# Side-chain requirements at a nanobody interface with HypA

The target is the hydrogenase maturation factor HypA from *Rhodobacter capsulatus*.

Target sequence: MHEMSIVEGIRTAIEEAARANGFAKVTRVRLEIGRLAGVERAALDFAFDVVLRGSLAEGAAVQIIDLPGQAACFDCGKTVEIEHRLDICPECGGTRLLVQGGDEMRIKDLEVL

Starting nanobody, numbered sequentially along the chain: EVQLVESGGGLVQPGGSLRLSCAASGVTSSFYEMGWFRQAPGKGREFVATHEFSISSERTNYADSVKGRFTISRDNAGNSVYLQMNSLRAEDTAVYYCLFKDLLIIGPGSQYSYWGQGTQVTVSS

Predicted structure:
Amino acid sequence: MHEMSIVEGIRTAIEEAARANGFAKVTRVRLEIGRLAGVERAALDFAFDVVLRGSLAEGAAVQIIDLPGQAACFDCGKTVEIEHRLDICPECGGTRLLVQGGDEMRIKDLEVL
Amino acid sequence: EVQLVESGGGLVQPGGSLRLSCAASGVTSSFYEMGWFRQAPGKGREFVATHEFSISSERTNYADSVKGRFTISRDNAGNSVYLQMNSLRAEDTAVYYCLFKDLLIIGPGSQYSYWGQGTQVTVSS
């Protein structure tokens, strides 16, 4: 499952950060998730429960920072915010949009002990 | 405690260049974000640029108004960031503030973001 692989990567990154910085417990993980990233929230929540079990991040609060989609509009030349890949340009109504951001997921910060 | 020392502000003609510096001391984390905000007289503080050393990845962001003219960079040896400002315009006149934000927050309620004192940039003929 796509979300399982994402959370496995998150666990690995947290474990590497713990070795480099000497913390032993994670109490909160804040994630930035783009609206265009194709991440299904219920599947993500399930993956967190399963993958983090037995790790230093087991039981950590997970907070999501929702990032807007960004696209260049070739019809009016502006960079605009979109909510879905099939949106039209909110400035001019044009349909020629190239996504430039909001399709990623990453760890923003950790609260640790 | 993190302390920030800004430098490099001054008076410059339109089209000119300045390089701002911000040195952070007291940093204990490998993961943090540093950047620049600015405040013109009578206006709110506005985002300029950031460089983030995240647990996941490294990221640089710019405000639209400065893209292509300003470049944020860092000292490989230290906890310093720089803002190279080229093609300066009158609207770039402001007090520029350095921001440091720790991305490893030790315990609830701990201070993890810090502002510098500001450095004045004036673009005038």
């Amino acid at each position: 499952m796509h979300e399982m692989s994402i959370v496995e990567g998150i666990r690995t990154a947290i474990e590497e950060a713990a070795r480099a910085n000497g913390f032993a417990k994670v109490t909160r993980v804040r994630l930035e998730i783009g609206r265009l990233a194709g991440v299904e929230r219920a599947a993500l929540d399930f993956a967190f429960d399963v993958v983090l079990r037995g790790s230093l991040a087991e039981g950590a609060a997970v907070q999501i920072i929702d990032l807007p989609g960004q696209a260049a509009c070739f019809d009016c030349g502006k960079t605009v915010e979109i909510e879905h890949r099939l949106d039209i340009c909110p400035e001019c109504g044009g349909t020629r949009l190239l996504v430039q951001g909001g399709d990623e997921m990453r760890i923003k910060d950790l609260e640790v002990l | 405690e993190v302390q920030l020392v800004e430098s490099g502000g001054g008076l410059v003609q339109p089209g000119g260049s300045l390089r701002l510096s911000c040195a952070a001391s007291g940093v204990t984390s490998s993961f943090y974000e540093m950047g620049w905000f600015r405040q013109a007289p009578g206006k709110g503080r506005e985002f300029v640029a950031t460089h983030e050393f995240s647990i996941s990845s490294e990221r640089t962001n710019y405000a639209d108004s400065v893209k292509g003219r300003f470049t944020i960079s860092r000292d490989n040896a230290g906890n310093s960031v720089y803002l190279q400002m080229n093609s300066l315009r009158a609207e770039d006149t402001a007090v520029y503030y350095c921001l440091f934000k720790d991305l490893l927050i030790i315990g609830p309620g701990s201070q993890y973001s810090y502002w510098g004192q500001g450095t004045q940039v004036t673009v005038s003929s």

All structures and effects on binding are computational predictions, and none has been measured.

## The CDR loops along the target strand

The first variant combines Glu52→Met in CDR2 with Leu104→Val, Ile105→Glu and Gly107→Arg in CDR3, and is predicted to be strongly deleterious. In the parent sequence, Glu52 forms salt bridges with target Arg106 and Lys108, while Ile105 rests against target Asp109. The variant cannot be placed reliably. Losing the bridges and bringing two acids together are plausible causes.

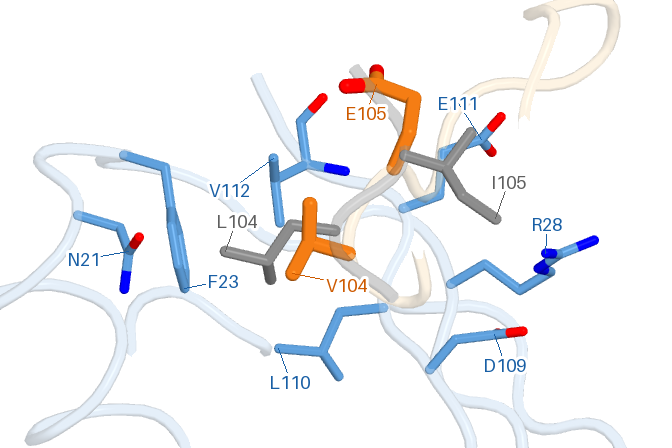
Leu104→Val and Ile105→Glu laid onto the parent pose near target Phe23 and Asp109, with old side chains gray, new ones orange and target residues blue. Only one of the repeated predictions is pictured each time, with dashes for its possible hydrogen bonds; the text goes by what most predictions agree on, which may be fewer bonds.

With Ser30→Leu in CDR1 and Ile105→Met, the modelled interface deteriorates. Leu30 touches target Ala20 and Asn21 but gives up the serine's hydrogen bonds to Asn21. Met105 preserves the backbone hydrogen bonds to target Leu110 and Val112, so the CDR1 change may be the costlier one.

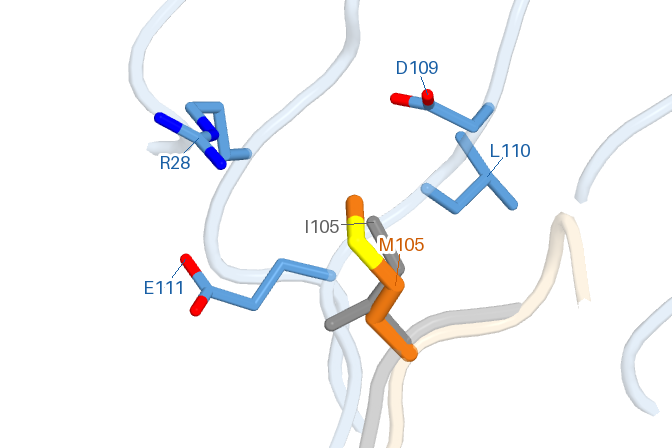
Ile105→Met beside target Asp109, Leu110 and Glu111.

Together, Ile55→Val, Ser57→Asp, Ile105→His and Gly107→Lys are predicted to be beneficial, and this variant becomes the parent sequence. In CDR2, Val55 keeps the hydrophobic contacts with target Ala13, Ala17, Ile107 and Leu110, and Asp57 replaces hydrogen bonds to target Arg106 with a salt bridge. In CDR3, His105 and Lys107 retain their backbone bonds and both reach target Glu111, the lysine through a salt bridge. Better charge pairing probably contributes, although no substitution is tested alone.

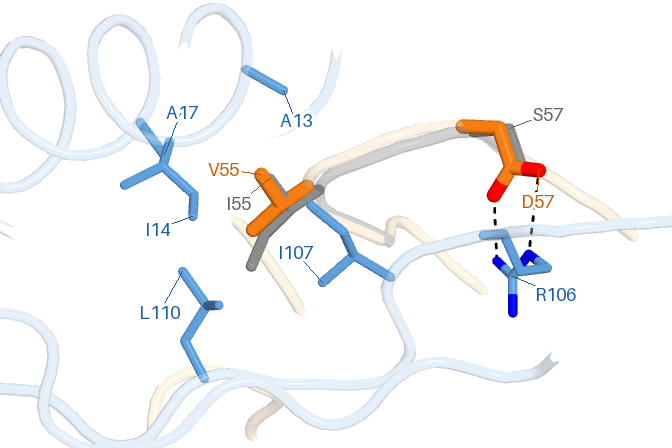
Ile55→Val and Ser57→Asp near target Ala13, Arg106 and Ile107.

The pair Val55→Ile and Ser56→Asp is predicted to be very harmful. Ser56 normally hydrogen-bonds to the backbone of target Ile107, and the variant has no dependable binding mode. Since the starting design accommodates Ile55, suspicion falls on the aspartate, which adds charge and cannot donate a hydrogen bond as a hydroxyl does.

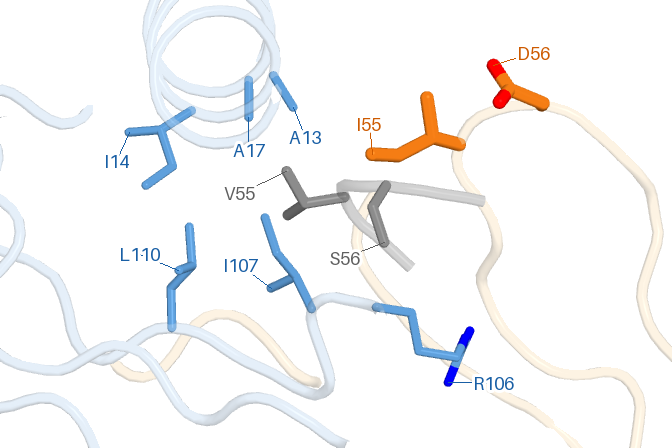
Val55→Ile and Ser56→Asp laid onto the parent pose near target Ala13, Arg106 and Ile107.

## The helix edge and the charged strand surface

The variant carrying Ser30→Arg and Leu104→Val is superior by the score, and both substitutions are carried forward. Arg30 lies against target Ala20 and keeps its backbone bond to Asn21. Nearby, binder Ser29 gains a hydrogen bond to that asparagine, and binder Phe31 also reaches Ala20. The shorter Val104 retains target Phe23 but exchanges Asn21 and Leu110 for Val112. Either loop could account for the gain.

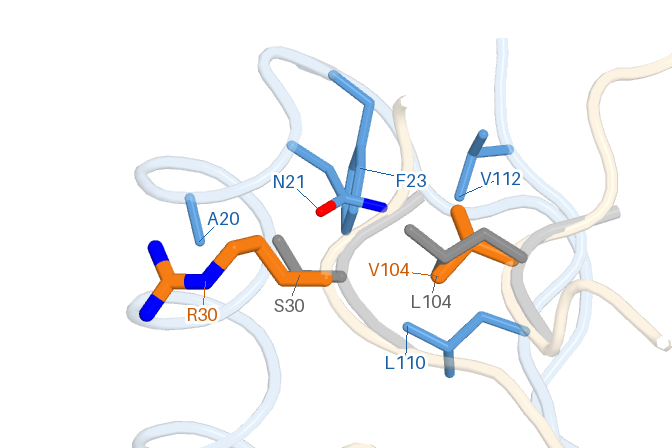
Leu104→Val and Ser30→Arg with target Ala20, Asn21, Phe23 and Val112.

On its own, Leu103→Asp in CDR3 is predicted to be severely deleterious. The leucine sits against target Asp109 and pairs its backbone with target Leu110. No reliable complex emerges with aspartate, plausibly because it repels Asp109 and removes nonpolar cover from the backbone bond.

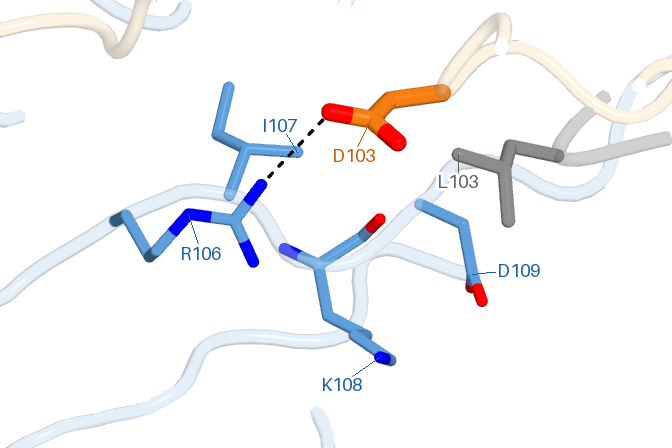
Leu103→Asp beside target Lys108 and Asp109.

The modelled interface deteriorates sharply with Arg59→Leu in CDR2. Arg59 forms a salt bridge with target Glu32 and leans on target Arg106, despite the positive charge there and on Lys108. Leucine leaves the placement uncertain, suggesting that these contacts outweigh any repulsion.

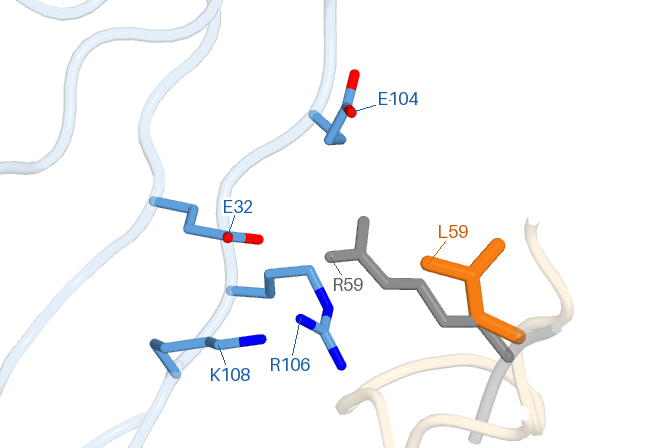
Arg59→Leu laid onto the parent pose near target Glu32, Arg106 and Lys108.

Combining Phe31→Leu, Val55→Thr, Ser56→Pro and Asp57→Asn gives a variant that is far inferior by the score. Without a trustworthy structure, the cause remains open. The substitutions remove an aromatic ring from the target helix, put a hydroxyl in the hydrophobic patch, and take away both the serine that bonds to target Ile107 and the charge that pairs with target Arg106.

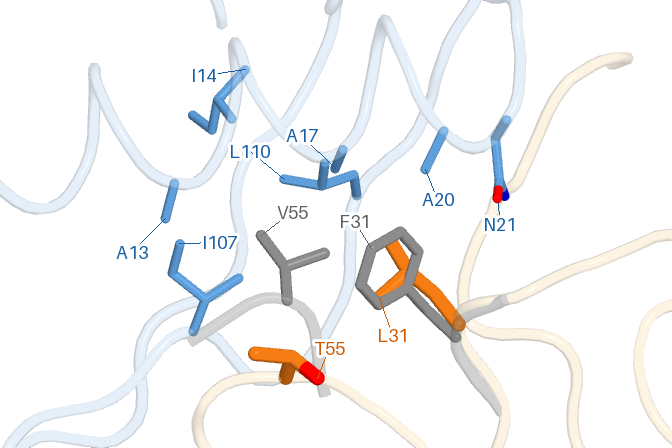
Phe31→Leu and Val55→Thr laid onto the parent pose near target Ala13, Ala17, Asn21 and Ile107.

Phe31→Tyr with His105→Lys is predicted to be neutral, and the parent sequence stays. Tyr31 covers target Ala17, Ala20 and Asn21 as phenylalanine does. Lys105 keeps the backbone bonds and gains a salt bridge with target Asp109, but it also approaches the target's own Arg30, so attraction and repulsion may cancel.

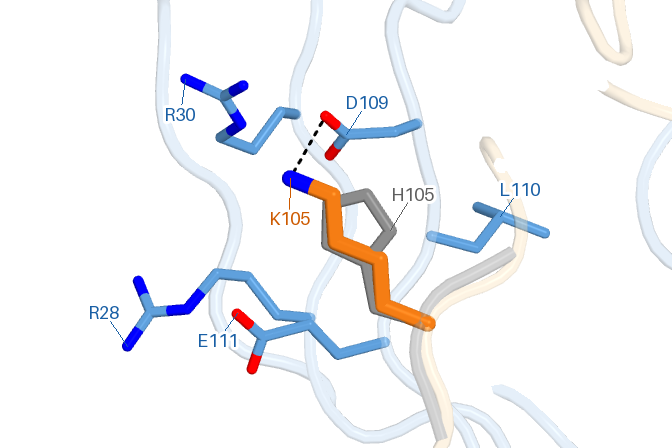
His105→Lys among target Arg30, Asp109 and Glu111.

The set Glu33→Asp, Val55→Leu, Leu103→Asp and Val104→Ser is predicted to be highly harmful. The model finds no convincing complex, and Asp103, already damaging alone, could suffice to explain this. Ser104 also removes a nonpolar partner for target Phe23 and Val112, whereas the parent's Glu33 only grazes target Lys108.

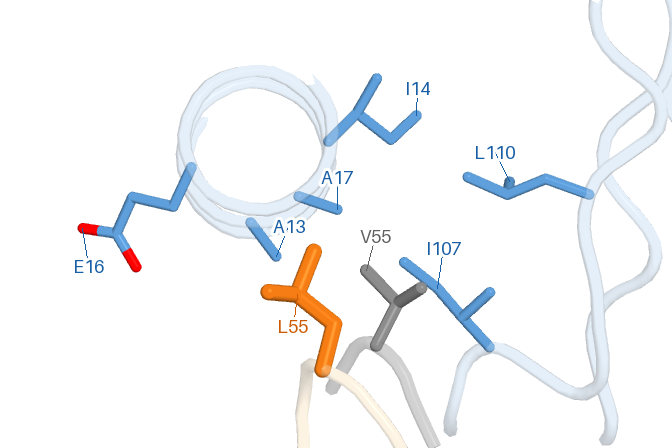
Val55→Leu laid onto the parent pose near target Ala13, Ala17, Ile107 and Leu110.

When Glu52→Asp accompanies Leu103→Phe, the modelled interface deteriorates greatly. Charge and hydrophobic character are conserved, yet the binder's position becomes uncertain. Aspartate may be too short to reach target Arg106 and Lys108, or phenylalanine too bulky beside target Asp109.

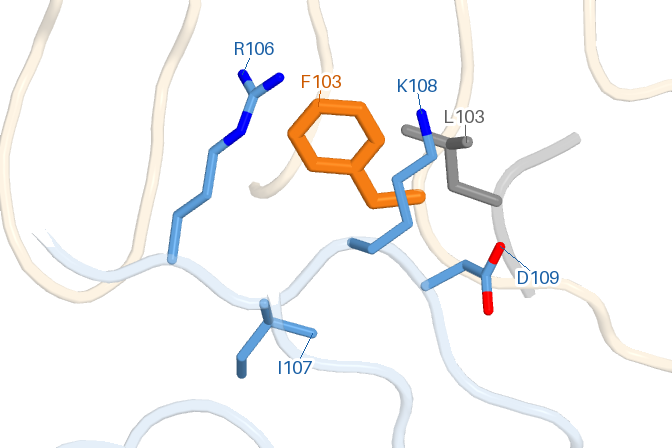
Leu103→Phe beside target Lys108 and Asp109.

The single substitution Ser29→Glu in CDR1 is far inferior by the score. Ser29 hydrogen-bonds to target Asn21, and a longer, charged side chain probably cannot do the same. With no reliable structure, that one bond only partly explains so large an effect.

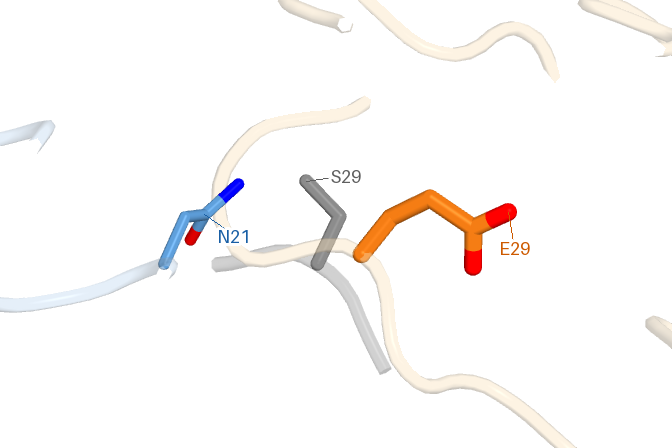
Ser29→Glu laid onto the parent pose beside target Asn21.

## CDR2 between the hydrophobic patch and target Arg106

Val55→Pro and Ser56→Lys are jointly predicted to be strongly deleterious. The parent residues fit closely against target Ile107, and the variant cannot be docked with confidence. Proline may distort the loop, while lysine replaces a small hydrogen-bonding group with a long, positive one near target Arg106.

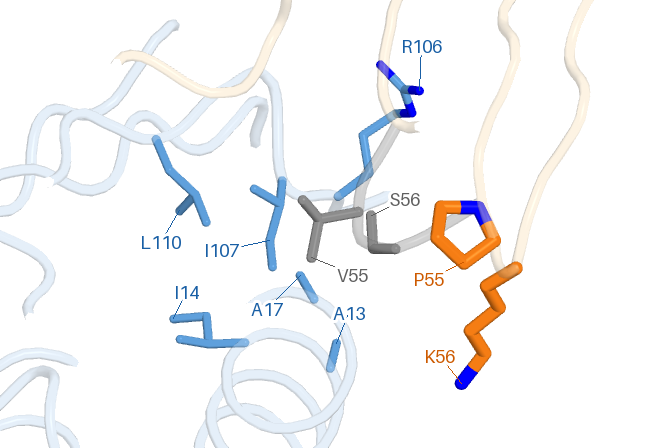
Val55→Pro and Ser56→Lys laid onto the parent pose near target Arg106, Ile107 and Leu110.

With Ser54→Gly, the modelled interface improves, and the variant becomes the parent sequence. The contacts do not explain this: the serine's hydrogen bond to the backbone of target Ile107 disappears, Gly54 merely brushes target Arg106, and binder Val55 loses contact with target Ala17. Glycine may allow a less strained loop conformation.

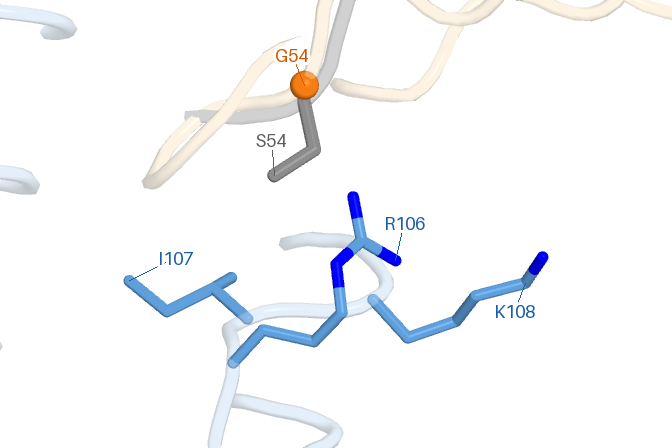
Ser54→Gly beside target Arg106, Ile107 and Lys108.

The combination of Arg30→Lys, Val55→Ile, Asp57→Ser and Leu103→Val is predicted to be harmful. Lys30 and Val103 keep their predecessors' contacts, Ile55 regains target Ala17, and CDR3 adds contacts with target Glu111 and Val112. Ser57, however, offers target Arg106 a hydrogen bond in place of a salt bridge. That loss may outweigh the extra packing.

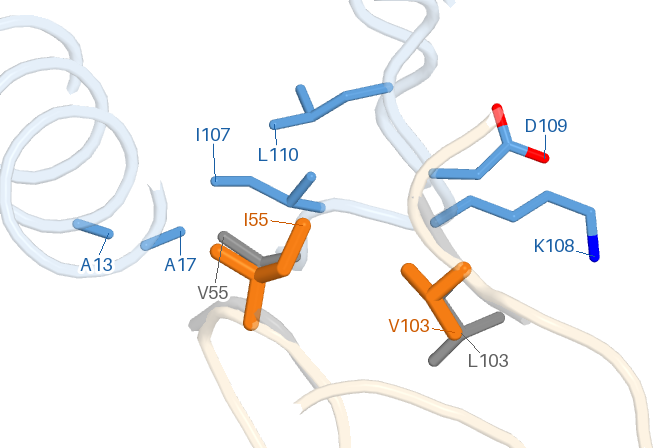
Val55→Ile and Leu103→Val near target Ala17, Ile107 and Asp109.

Asp57→Glu alone is far inferior by the score. The binder shifts, and Glu57 makes no persistent contact with the target, whereas aspartate pairs with target Arg106. Because the charge is unchanged, side-chain length appears to matter here.

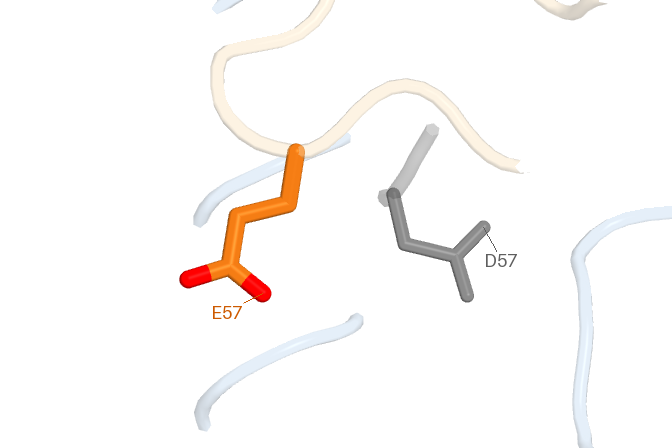
Asp57→Glu with the old binder laid onto the new pose, where no target residue is close enough to be drawn.

A variant with Ser29→Tyr, Val55→Met, Asp57→Tyr and Lys107→Ile is predicted to be severely deleterious. It yields no credible arrangement of the two chains. The charges that pair with target Arg106 and Glu111 are both gone, and the larger residues at binder positions 29 and 55 may crowd the target helix.

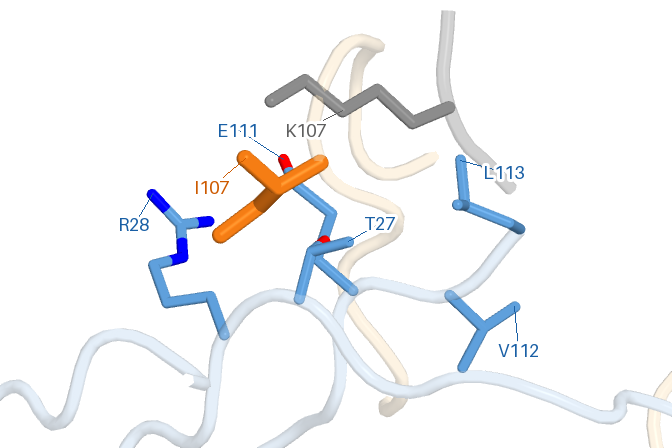
Lys107→Ile laid onto the parent pose near target Glu111 and Val112.

## What HypA asks of a binder

The best design carries Ser30→Arg, Ser54→Gly, Ile55→Val, Ser57→Asp, Leu104→Val, Ile105→His and Gly107→Lys. Its interface is confidently modelled and, by the score, far superior to that of the starting nanobody.

Its sequence is: EVQLVESGGGLVQPGGSLRLSCAASGVTSRFYEMGWFRQAPGKGREFVATHEFGVSDERTNYADSVKGRFTISRDNAGNSVYLQMNSLRAEDTAVYYCLFKDLVHIKPGSQYSYWGQGTQVTVSS

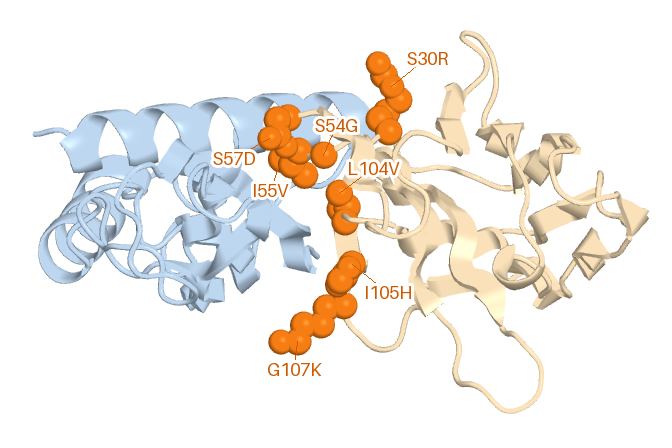
The whole final complex, with the target pale blue, the binder pale orange and side chains that differ from the start as orange spheres.

The predictions favor a binder that follows the charges along the target strand from Arg106 to Val112. In CDR2, this means Glu52 and a short acid, Asp57, facing target Arg106, with Arg59 reaching target Glu32. Glycine is preferred to serine at binder position 54, a compact Val55 suits the hydrophobic patch, and a small hydroxyl at 56 bonds to the backbone of target Ile107.

In CDR3, the favored arrangement pairs the backbone of positions 103, 105 and 107 with target Leu110 and Val112. It has aliphatic side chains at 103 and 104, histidine or lysine at 105, and Lys107 opposite target Glu111. In CDR1, Ser29, Arg30 and an aromatic residue at 31 cover the target helix around Asn21.

Single substitutions argue against aspartate at binder position 103, glutamate at 29 or 57, and leucine at 59. Combined substitutions also caution, less specifically, against charge or proline at 56 and against removing the salt bridges made by positions 52, 57 and 107.